Tuning a nanobody against a Xanthomonadaceae phage-related protein

A phenylalanine on a beta strand, with two glutamates and a lysine for neighbours, marks the site on our target, a phage-related protein from Xanthomonadaceae. Every structure and binding verdict here comes from computer prediction, not measurement.

The target: MSEILLFTVEEIFKLSGRPGPVLVPGILNKPSLPSIRIGTPIFIVTPSGDRIDTQIAGVEMINYGRMPLPDSPSAPIGLPSSLSKDQIPIGSKVYLTSTGGDRAGA

The starting nanobody: EVQLVESGGGLVQPGGSLTLSCAASGSTISGYIMAWYRQAPGKKRELVAGILSSGMAGYMDSVKGRFTISRDNAKNSVYLQMNSLRAEDTAVYYCAARLSGTNAERYWGQGTLVTVSS

Predicted structure:
Amino acid sequence: MSEILLFTVEEIFKLSGRPGPVLVPGILNKPSLPSIRIGTPIFIVTPSGDRIDTQIAGVEMINYGRMPLPDSPSAPIGLPSSLSKDQIPIGSKVYLTSTGGDRAGA
Amino acid sequence: EVQLVESGGGLVQPGGSLTLSCAASGSTISGYIMAWYRQAPGKKRELVAGILSSGMAGYMDSVKGRFTISRDNAKNSVYLQMNSLRAEDTAVYYCAARLSGTNAERYWGQGTLVTVSS
Repeated sequence: MSEILLFTVEEIFKLSGRPGPVLVPGILNKPSLPSIRIGTPIFIVTPSGDRIDTQIAGVEMINYGRMPLPDSPSAPIGLPSSLSKDQIPIGSKVYLTSTGGDRAGA
Repeated sequence: EVQLVESGGGLVQPGGSLTLSCAASGSTISGYIMAWYRQAPGKKRELVAGILSSGMAGYMDSVKGRFTISRDNAKNSVYLQMNSLRAEDTAVYYCAARLSGTNAERYWGQGTLVTVSS
């Protein structure tokens, strides 16, 4: 099974309008990544090595207004309400579940 | 490229209020995720409140209901209204800005000190 790293968690927000935690930076816009949407299975590996299997519950759209788009935009992702921010430390790694990719495991 | 300057810190009695301001320059902040962090002596820096470009805001549990983060993109500024202040809120407060998309780039202000003491 190849592991596709989506991002490393740099911050977690409990946004008032969302049912579960929102992870930043979220899904980077990379050509090599498969399409990512609500319901996409993912797993999270904490810095202590714990594994959490879950799914994407939301995607936050960023309004850049009049500023130029950044070189590597991403969309923060929301997790289901069954997860709390306390379960997901900064530094946790978020991976795509069950995807075969071009890359072999190391 | 974003420069952030905090202001509004000071000495306040328990139960009092302060408004912190964060003025940004070098770039507009409209696409940035903006946040306030704080660091008390001998403790790790912690996220207090964050606000997405959409205006949706979130808070750490201990300040929810007492603090309000807001942004004014026209003034290129972010604010933290702090009410019902407690001794445990004593810290240096830092404004931070990040784009959604770059893992390494977060811009920090130099901080403003808030002391809550009788």

Numbering is sequential along each chain. At the start, the binder's Ile33 and Leu47 rest on target Phe13, and its three binding loops, CDR1 to CDR3, reach the surrounding surface. Every swap is made in the binder, on the best design so far.

If the starting design acquires R106L, which way does binding move? Prediction: sharply downward. Arg106 in CDR3 only grazes target Glu10 and Glu11, yet with leucine the binder has no reliable pose. Positive charge beside this acidic pair probably matters even without close contact.

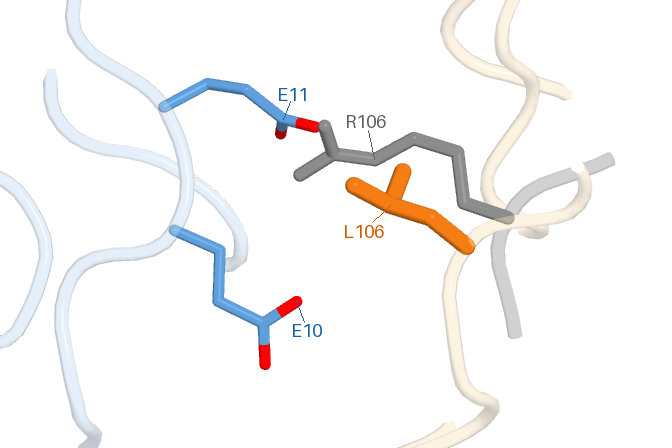
R106L beside target Glu10 and Glu11, with the old side chain gray, the new one orange and target residues blue. Here and below, any dashes link polar atoms that lie close in one sampled model; a bond that most other predictions lack is treated as absent in the text.

Is binding gained or reduced with R98S and N103S? Prediction: greatly reduced. In CDR3, Arg98 forms a salt bridge with target Glu10, which the binder's Asn103 merely brushes. With two serines, no convincing complex emerges. The lost charge pair is the likelier cause, though the swaps come together.

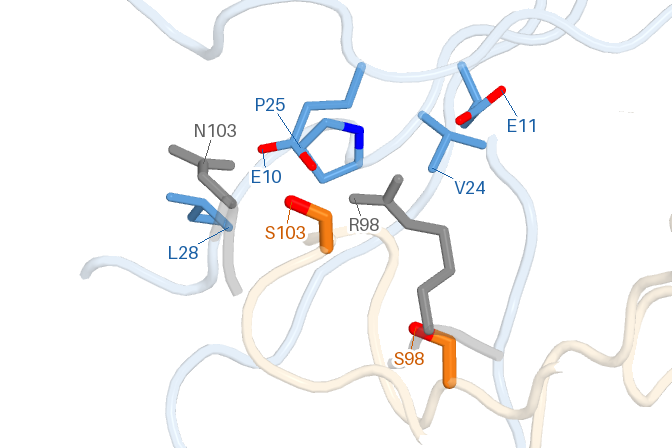
R98S and N103S near target Glu10, Glu11 and Val24.

Will G31Y and A57L let the binder engage more strongly? Prediction: no, far less strongly. Gly31 in CDR1 skims the target loop around Tyr64, while Ala57 in CDR2 hydrogen-bonds through its backbone to target Ser16. The variant cannot be placed with confidence, perhaps because bulk crowds one of these close approaches.

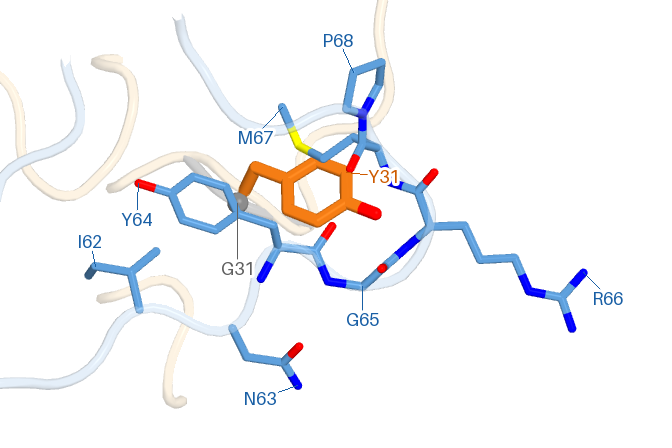
G31Y, laid onto the earlier design's pose, near target Ile62, Tyr64 and Met67.

How do Y59D and T102H affect recognition of the target? Prediction: recognition improves. In CDR3, Thr102 hardly reaches target Glu10 and Ser72, whereas the histidine ring settles against target Leu28. In CDR2, Asp59 keeps tyrosine's faint contact with target Lys14, whose charge may suit it, and drops the one with Ser16. Binder Met60 also gains target Lys85. Either swap could be responsible, and both carry forward.

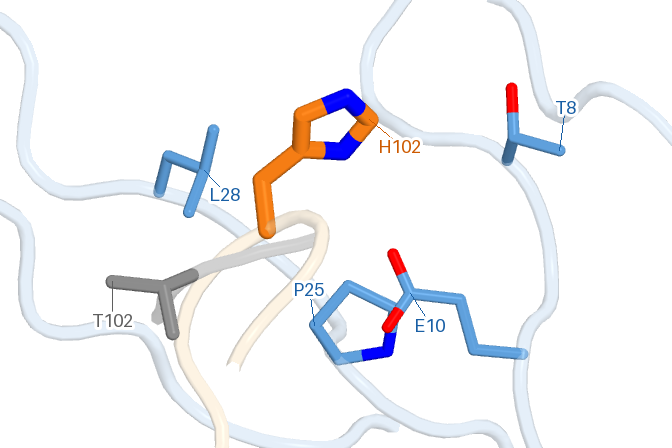
T102H near target Glu10, Pro25 and Leu28.

Would a Y32F variant lose its grip? Prediction: no, its grip tightens. Either ring at this CDR1 position lies against target Met67. Elsewhere, binder Leu52 gains target Phe13, and binder Ser100 trades target Pro76 for Ile62 and a hydrogen bond to Tyr64. Removing the hydroxyl may help indirectly, by letting the loops resettle. Phe32 stays.

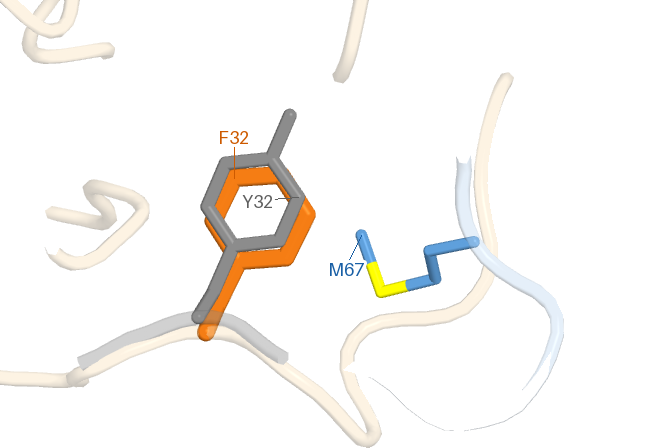
Y32F beside target Met67.

Do M56I and D59Y weaken binding? Prediction: yes, they do. In CDR2, flexible Met56 spans target Leu15 and Arg18, but the shorter, branched isoleucine reaches only Leu15. The restored Tyr59 makes a backbone hydrogen bond with target Lys14, yet binder Leu52 and Met60 both come off target Phe13. The lost packing seems to outweigh the new bond.

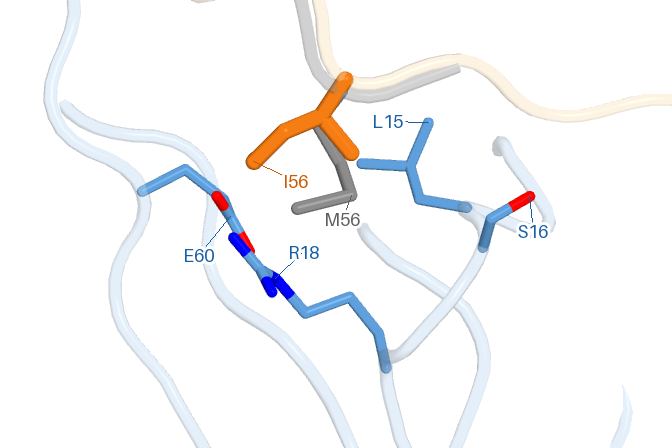
M56I near target Leu15 and Arg18.

Which way does binding go with D59Y and R106D? Prediction: steeply downward. Asp59 lies lightly by target Lys14, and Arg106 now rests against target Glu11. After the swaps, no dependable pose is found. Aspartate at 106 would face two target glutamates, so repulsion is a plausible contributor.

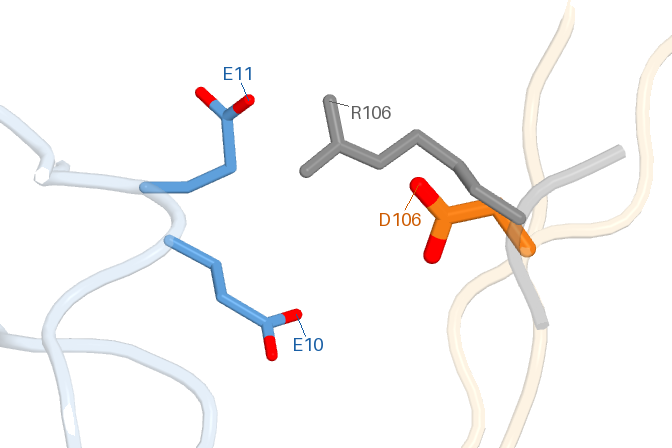
R106D beside target Glu10 and Glu11.

Do D59K and G101L add to binding or reduce it? Prediction: they reduce it greatly. Gly101 in CDR3 makes a backbone hydrogen bond to target Ser74, which leucine exchanges for packing on target Pro70, Ser72 and Pro73. Lys59 gains a backbone bond with target Lys14 but brings like charges together, and binder Leu52 and Met60 again leave target Phe13. Either swap could do the damage.

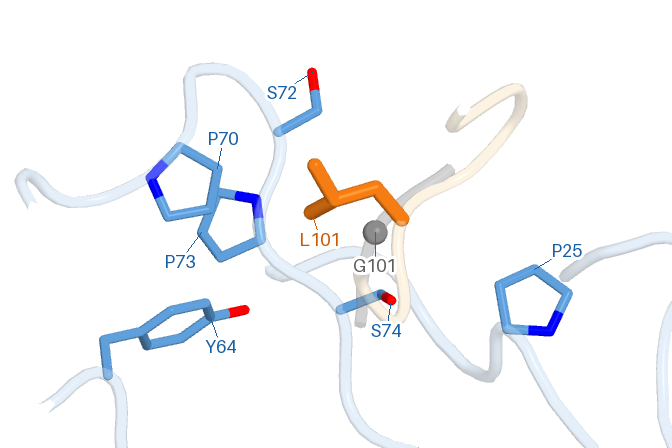
G101L near target Pro70, Ser72, Pro73 and Ser74.

Will S27R and L99V make the binder engage more strongly? Prediction: no, about as strongly. Position 27 in CDR1 only grazes target Met67 with either side chain. In CDR3, valine keeps leucine's contact with target Pro70 but not Tyr64. Gains and losses elsewhere may cancel out, and neither swap is kept.

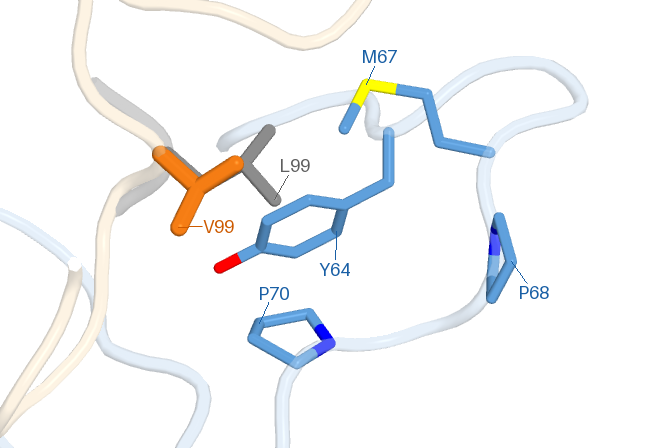
L99V near target Tyr64 and Pro70.

What do G31M and I33M do to recognition? Prediction: it suffers badly. In CDR1, Met31 packs on target Tyr64 and Met67, which glycine only skims. Met33 keeps target Val24 but abandons Phe13 for Pro76, and binder Ser100 loses backbone bonds to target Tyr64 and Ser74. The longer side chains may be nudging CDR3 out of place.

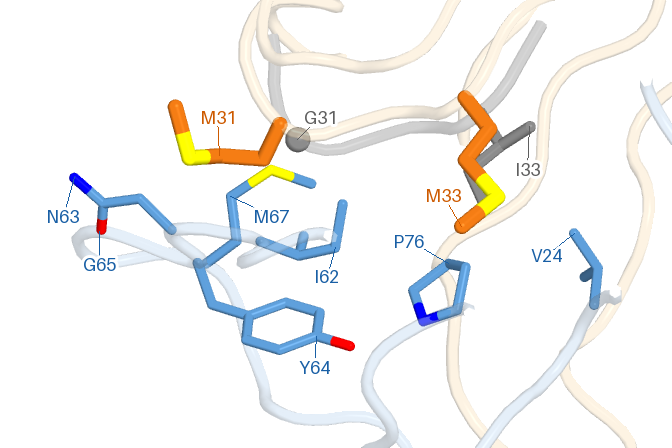
G31M and I33M near target Val24, Tyr64, Met67 and Pro76.

Would the binder lose grip with G58L and N103D? Prediction: yes, its grip loosens greatly. Gly58 in CDR2 lies lightly along target Lys14 to Ser16, and Asn103 is near target Glu10. The variant finds no trustworthy pose. Leucine may crowd the first spot, and aspartate may be repelled at the second.

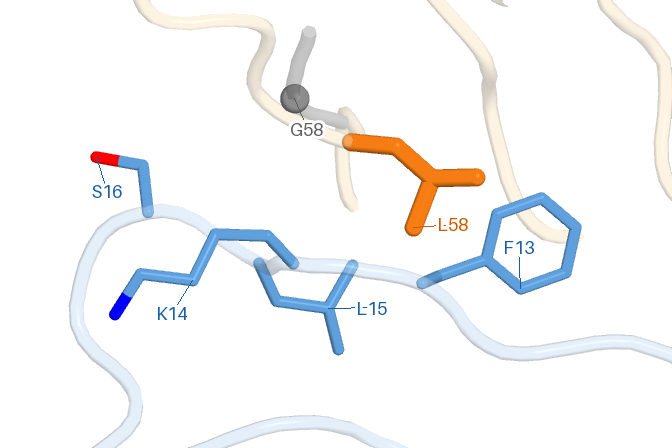
G58L beside target Phe13, Lys14, Leu15 and Ser16.

Do I33N and M56F weaken binding? Prediction: yes, severely. Ile33 covers target Phe13 and Val24, and Met56 lies across target Leu15 and Arg18. With both replaced, the binder's placement becomes uncertain. Polar asparagine is probably a poor partner for a greasy patch, and a rigid ring may fit less easily than methionine.

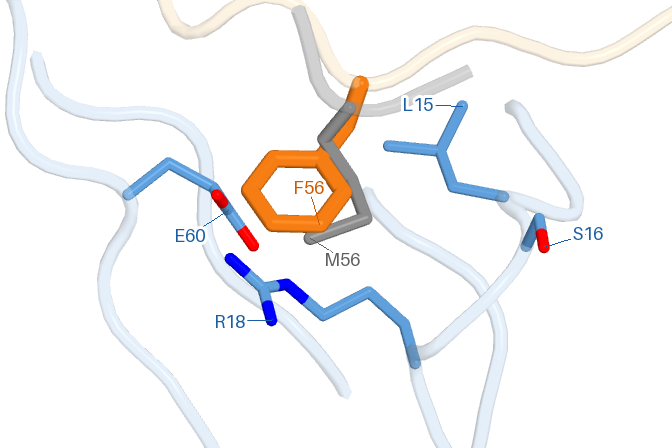
M56F near target Leu15 and Arg18.

If the best design so far acquires S27G and G31L, where does binding go? Prediction: downward. Gly27 gives up serine's faint touch on target Met67. Leu31 adds packing on target Tyr64 and Met67, but binder Phe32, Leu52 and Leu99 lose target Met67, Phe13 and Pro70, respectively. Leucine may gain its place at their expense.

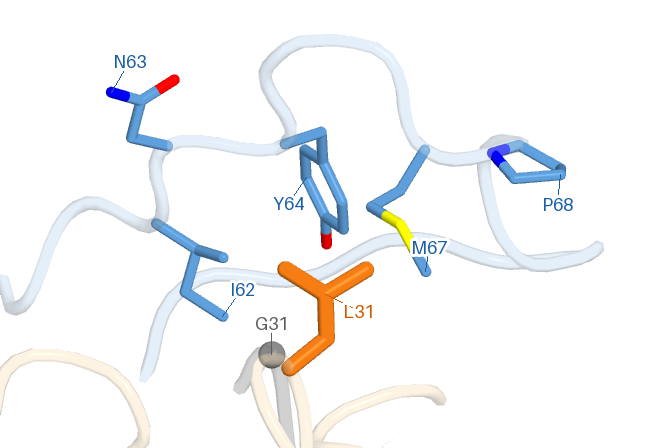
G31L near target Ile62, Tyr64 and Met67.

Is binding gained or reduced with G31T and S53W? Prediction: gained. Both old residues make only glancing contact. Compact Thr31 fits against target Ile62, Tyr64 and Met67. In CDR2, Trp53 spreads over target Glu60, Met61, Ile62 and Pro76, and hydrogen-bonds to the Met61 backbone. Covering this largely hydrophobic surface apparently outweighs losses such as binder Phe32 leaving target Met67. The swaps share the credit, and both carry forward.

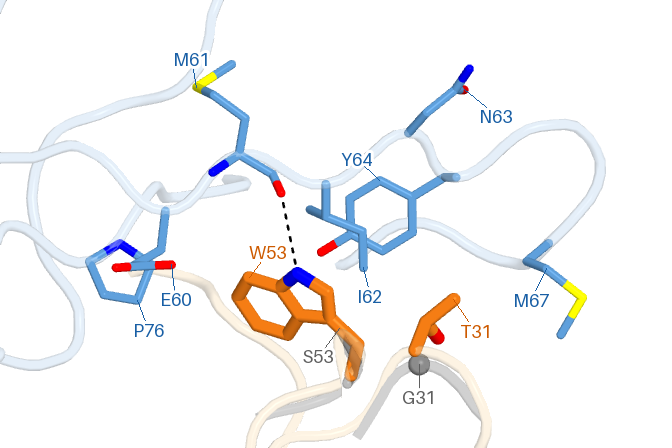
G31T and S53W near target Glu60, Met61, Ile62 and Tyr64.

Will M56F and H102N strengthen engagement? Prediction: no, it becomes far weaker. Phe56 reaches the same target residues as methionine. His102 by now packs on target Pro25 and Leu28 and bonds to the backbones of Gly26 and Ser72, while asparagine keeps only the Ser72 bond. That points to the missing histidine ring, without clearing Phe56.

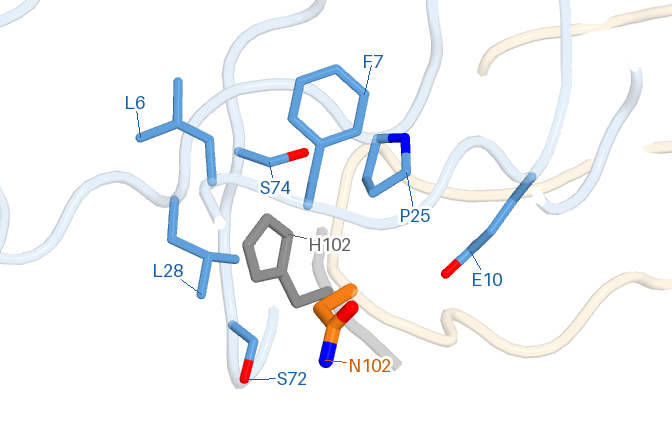
H102N near target Pro25, Leu28 and Ser72.

How does recognition respond to G58L and L99E? Prediction: it suffers heavily. Leu58 packs on target Phe13 and Leu15 where glycine makes little contact, but Glu99 loses leucine's hold on target Pro70, and binder Tyr37 loses its hydrogen bond to target Glu11. A carboxylate likely suits proline's nonpolar ring poorly, and bulk at 58 may shift the binder.

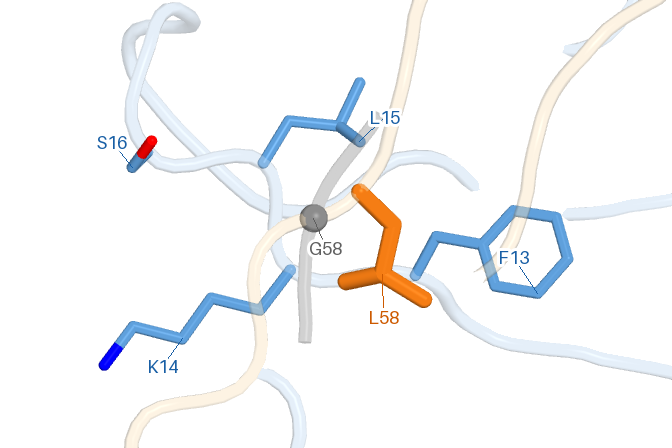
G58L beside target Phe13 and Leu15.

Would T31V and S100Q cost the binder its grip? Prediction: yes, it loosens markedly. Valine meets the same target residues as threonine. In CDR3, Ser100 is closely hydrogen-bonded to target Ser74. Glutamine keeps only the backbone-to-backbone link there and reaches target Pro25, Tyr64 and Pro76, while binder Leu99 leaves target Pro70. Serine's small hydroxyl seems the better fit, though threonine's may count too.

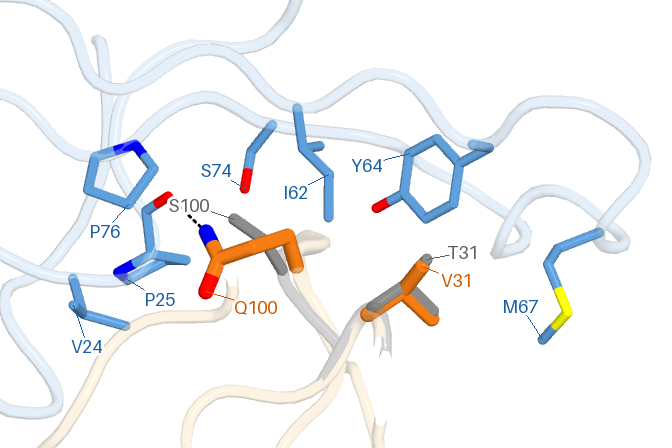
T31V and S100Q near target Pro25, Tyr64, Ser74 and Pro76.

Do W53R and S100L weaken binding? Prediction: yes, by a wide margin. Of tryptophan's target partners, Arg53 retains only Ile62, and it adds a bond to target Ser72. Leu100 replaces the hydrogen bonds to target Ser74 with packing on Pro73, Ser74 and Pro76. The new contacts apparently cannot replace a broad ring and a well-placed hydroxyl.

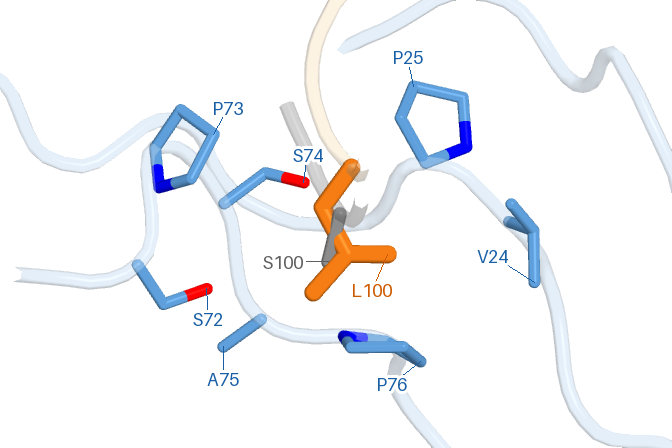
S100L near target Pro73, Ser74 and Pro76.

Which direction does binding take with A57Y and G58W? Prediction: far downward. The small Ala57 and Gly58 run along target Lys14 to Ser16, with the alanine backbone bonded to Ser16. With two large rings there, no credible pose appears, probably because the backbones can no longer draw close.

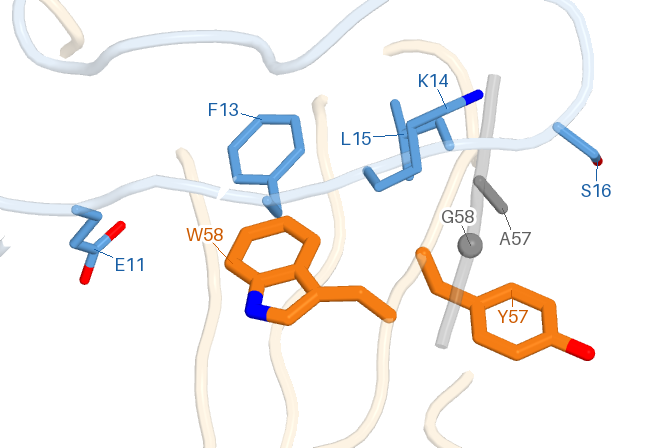
A57Y and G58W near target Phe13, Lys14, Leu15 and Ser16.

The best design overall combines G31T, Y32F, S53W, Y59D and T102H. Its interface is confidently modelled, and it is predicted to bind far better than the start.

Its sequence: EVQLVESGGGLVQPGGSLTLSCAASGSTISTFIMAWYRQAPGKKRELVAGILWSGMAGDMDSVKGRFTISRDNAKNSVYLQMNSLRAEDTAVYYCAARLSGHNAERYWGQGTLVTVSS

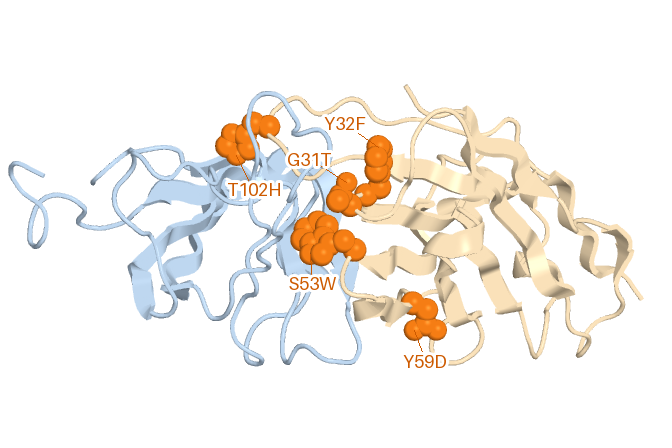
The final complex, with the target pale blue, the binder pale orange and side chains that differ from the start as orange spheres.

So what does this target want? The predictions favor hydrophobic cover for target Phe13, from binder Ile33, Leu47 and Met60, with flexible Met56 across target Leu15 and Arg18. They favor matching charges: binder Arg98 and Arg106 by target Glu10 and Glu11, and binder Asp61, perhaps helped by Asp59, by target Lys14. On the binder, rings suit positions 53 and 102, phenylalanine beats tyrosine at 32, compact threonine fits 31, and a nonpolar side chain suits 99.

They also favor staying small where the chains run close, with binder Ala57 and Gly58 by target Ser16, and binder Ser100 and Gly101 by target Ser74. The things to avoid are bulk at those positions or at 31, acids facing the target's glutamate pair, and packing bought at the cost of existing hydrogen bonds. Most swaps come in pairs, so apart from Phe32 and Arg106, these preferences remain inferences.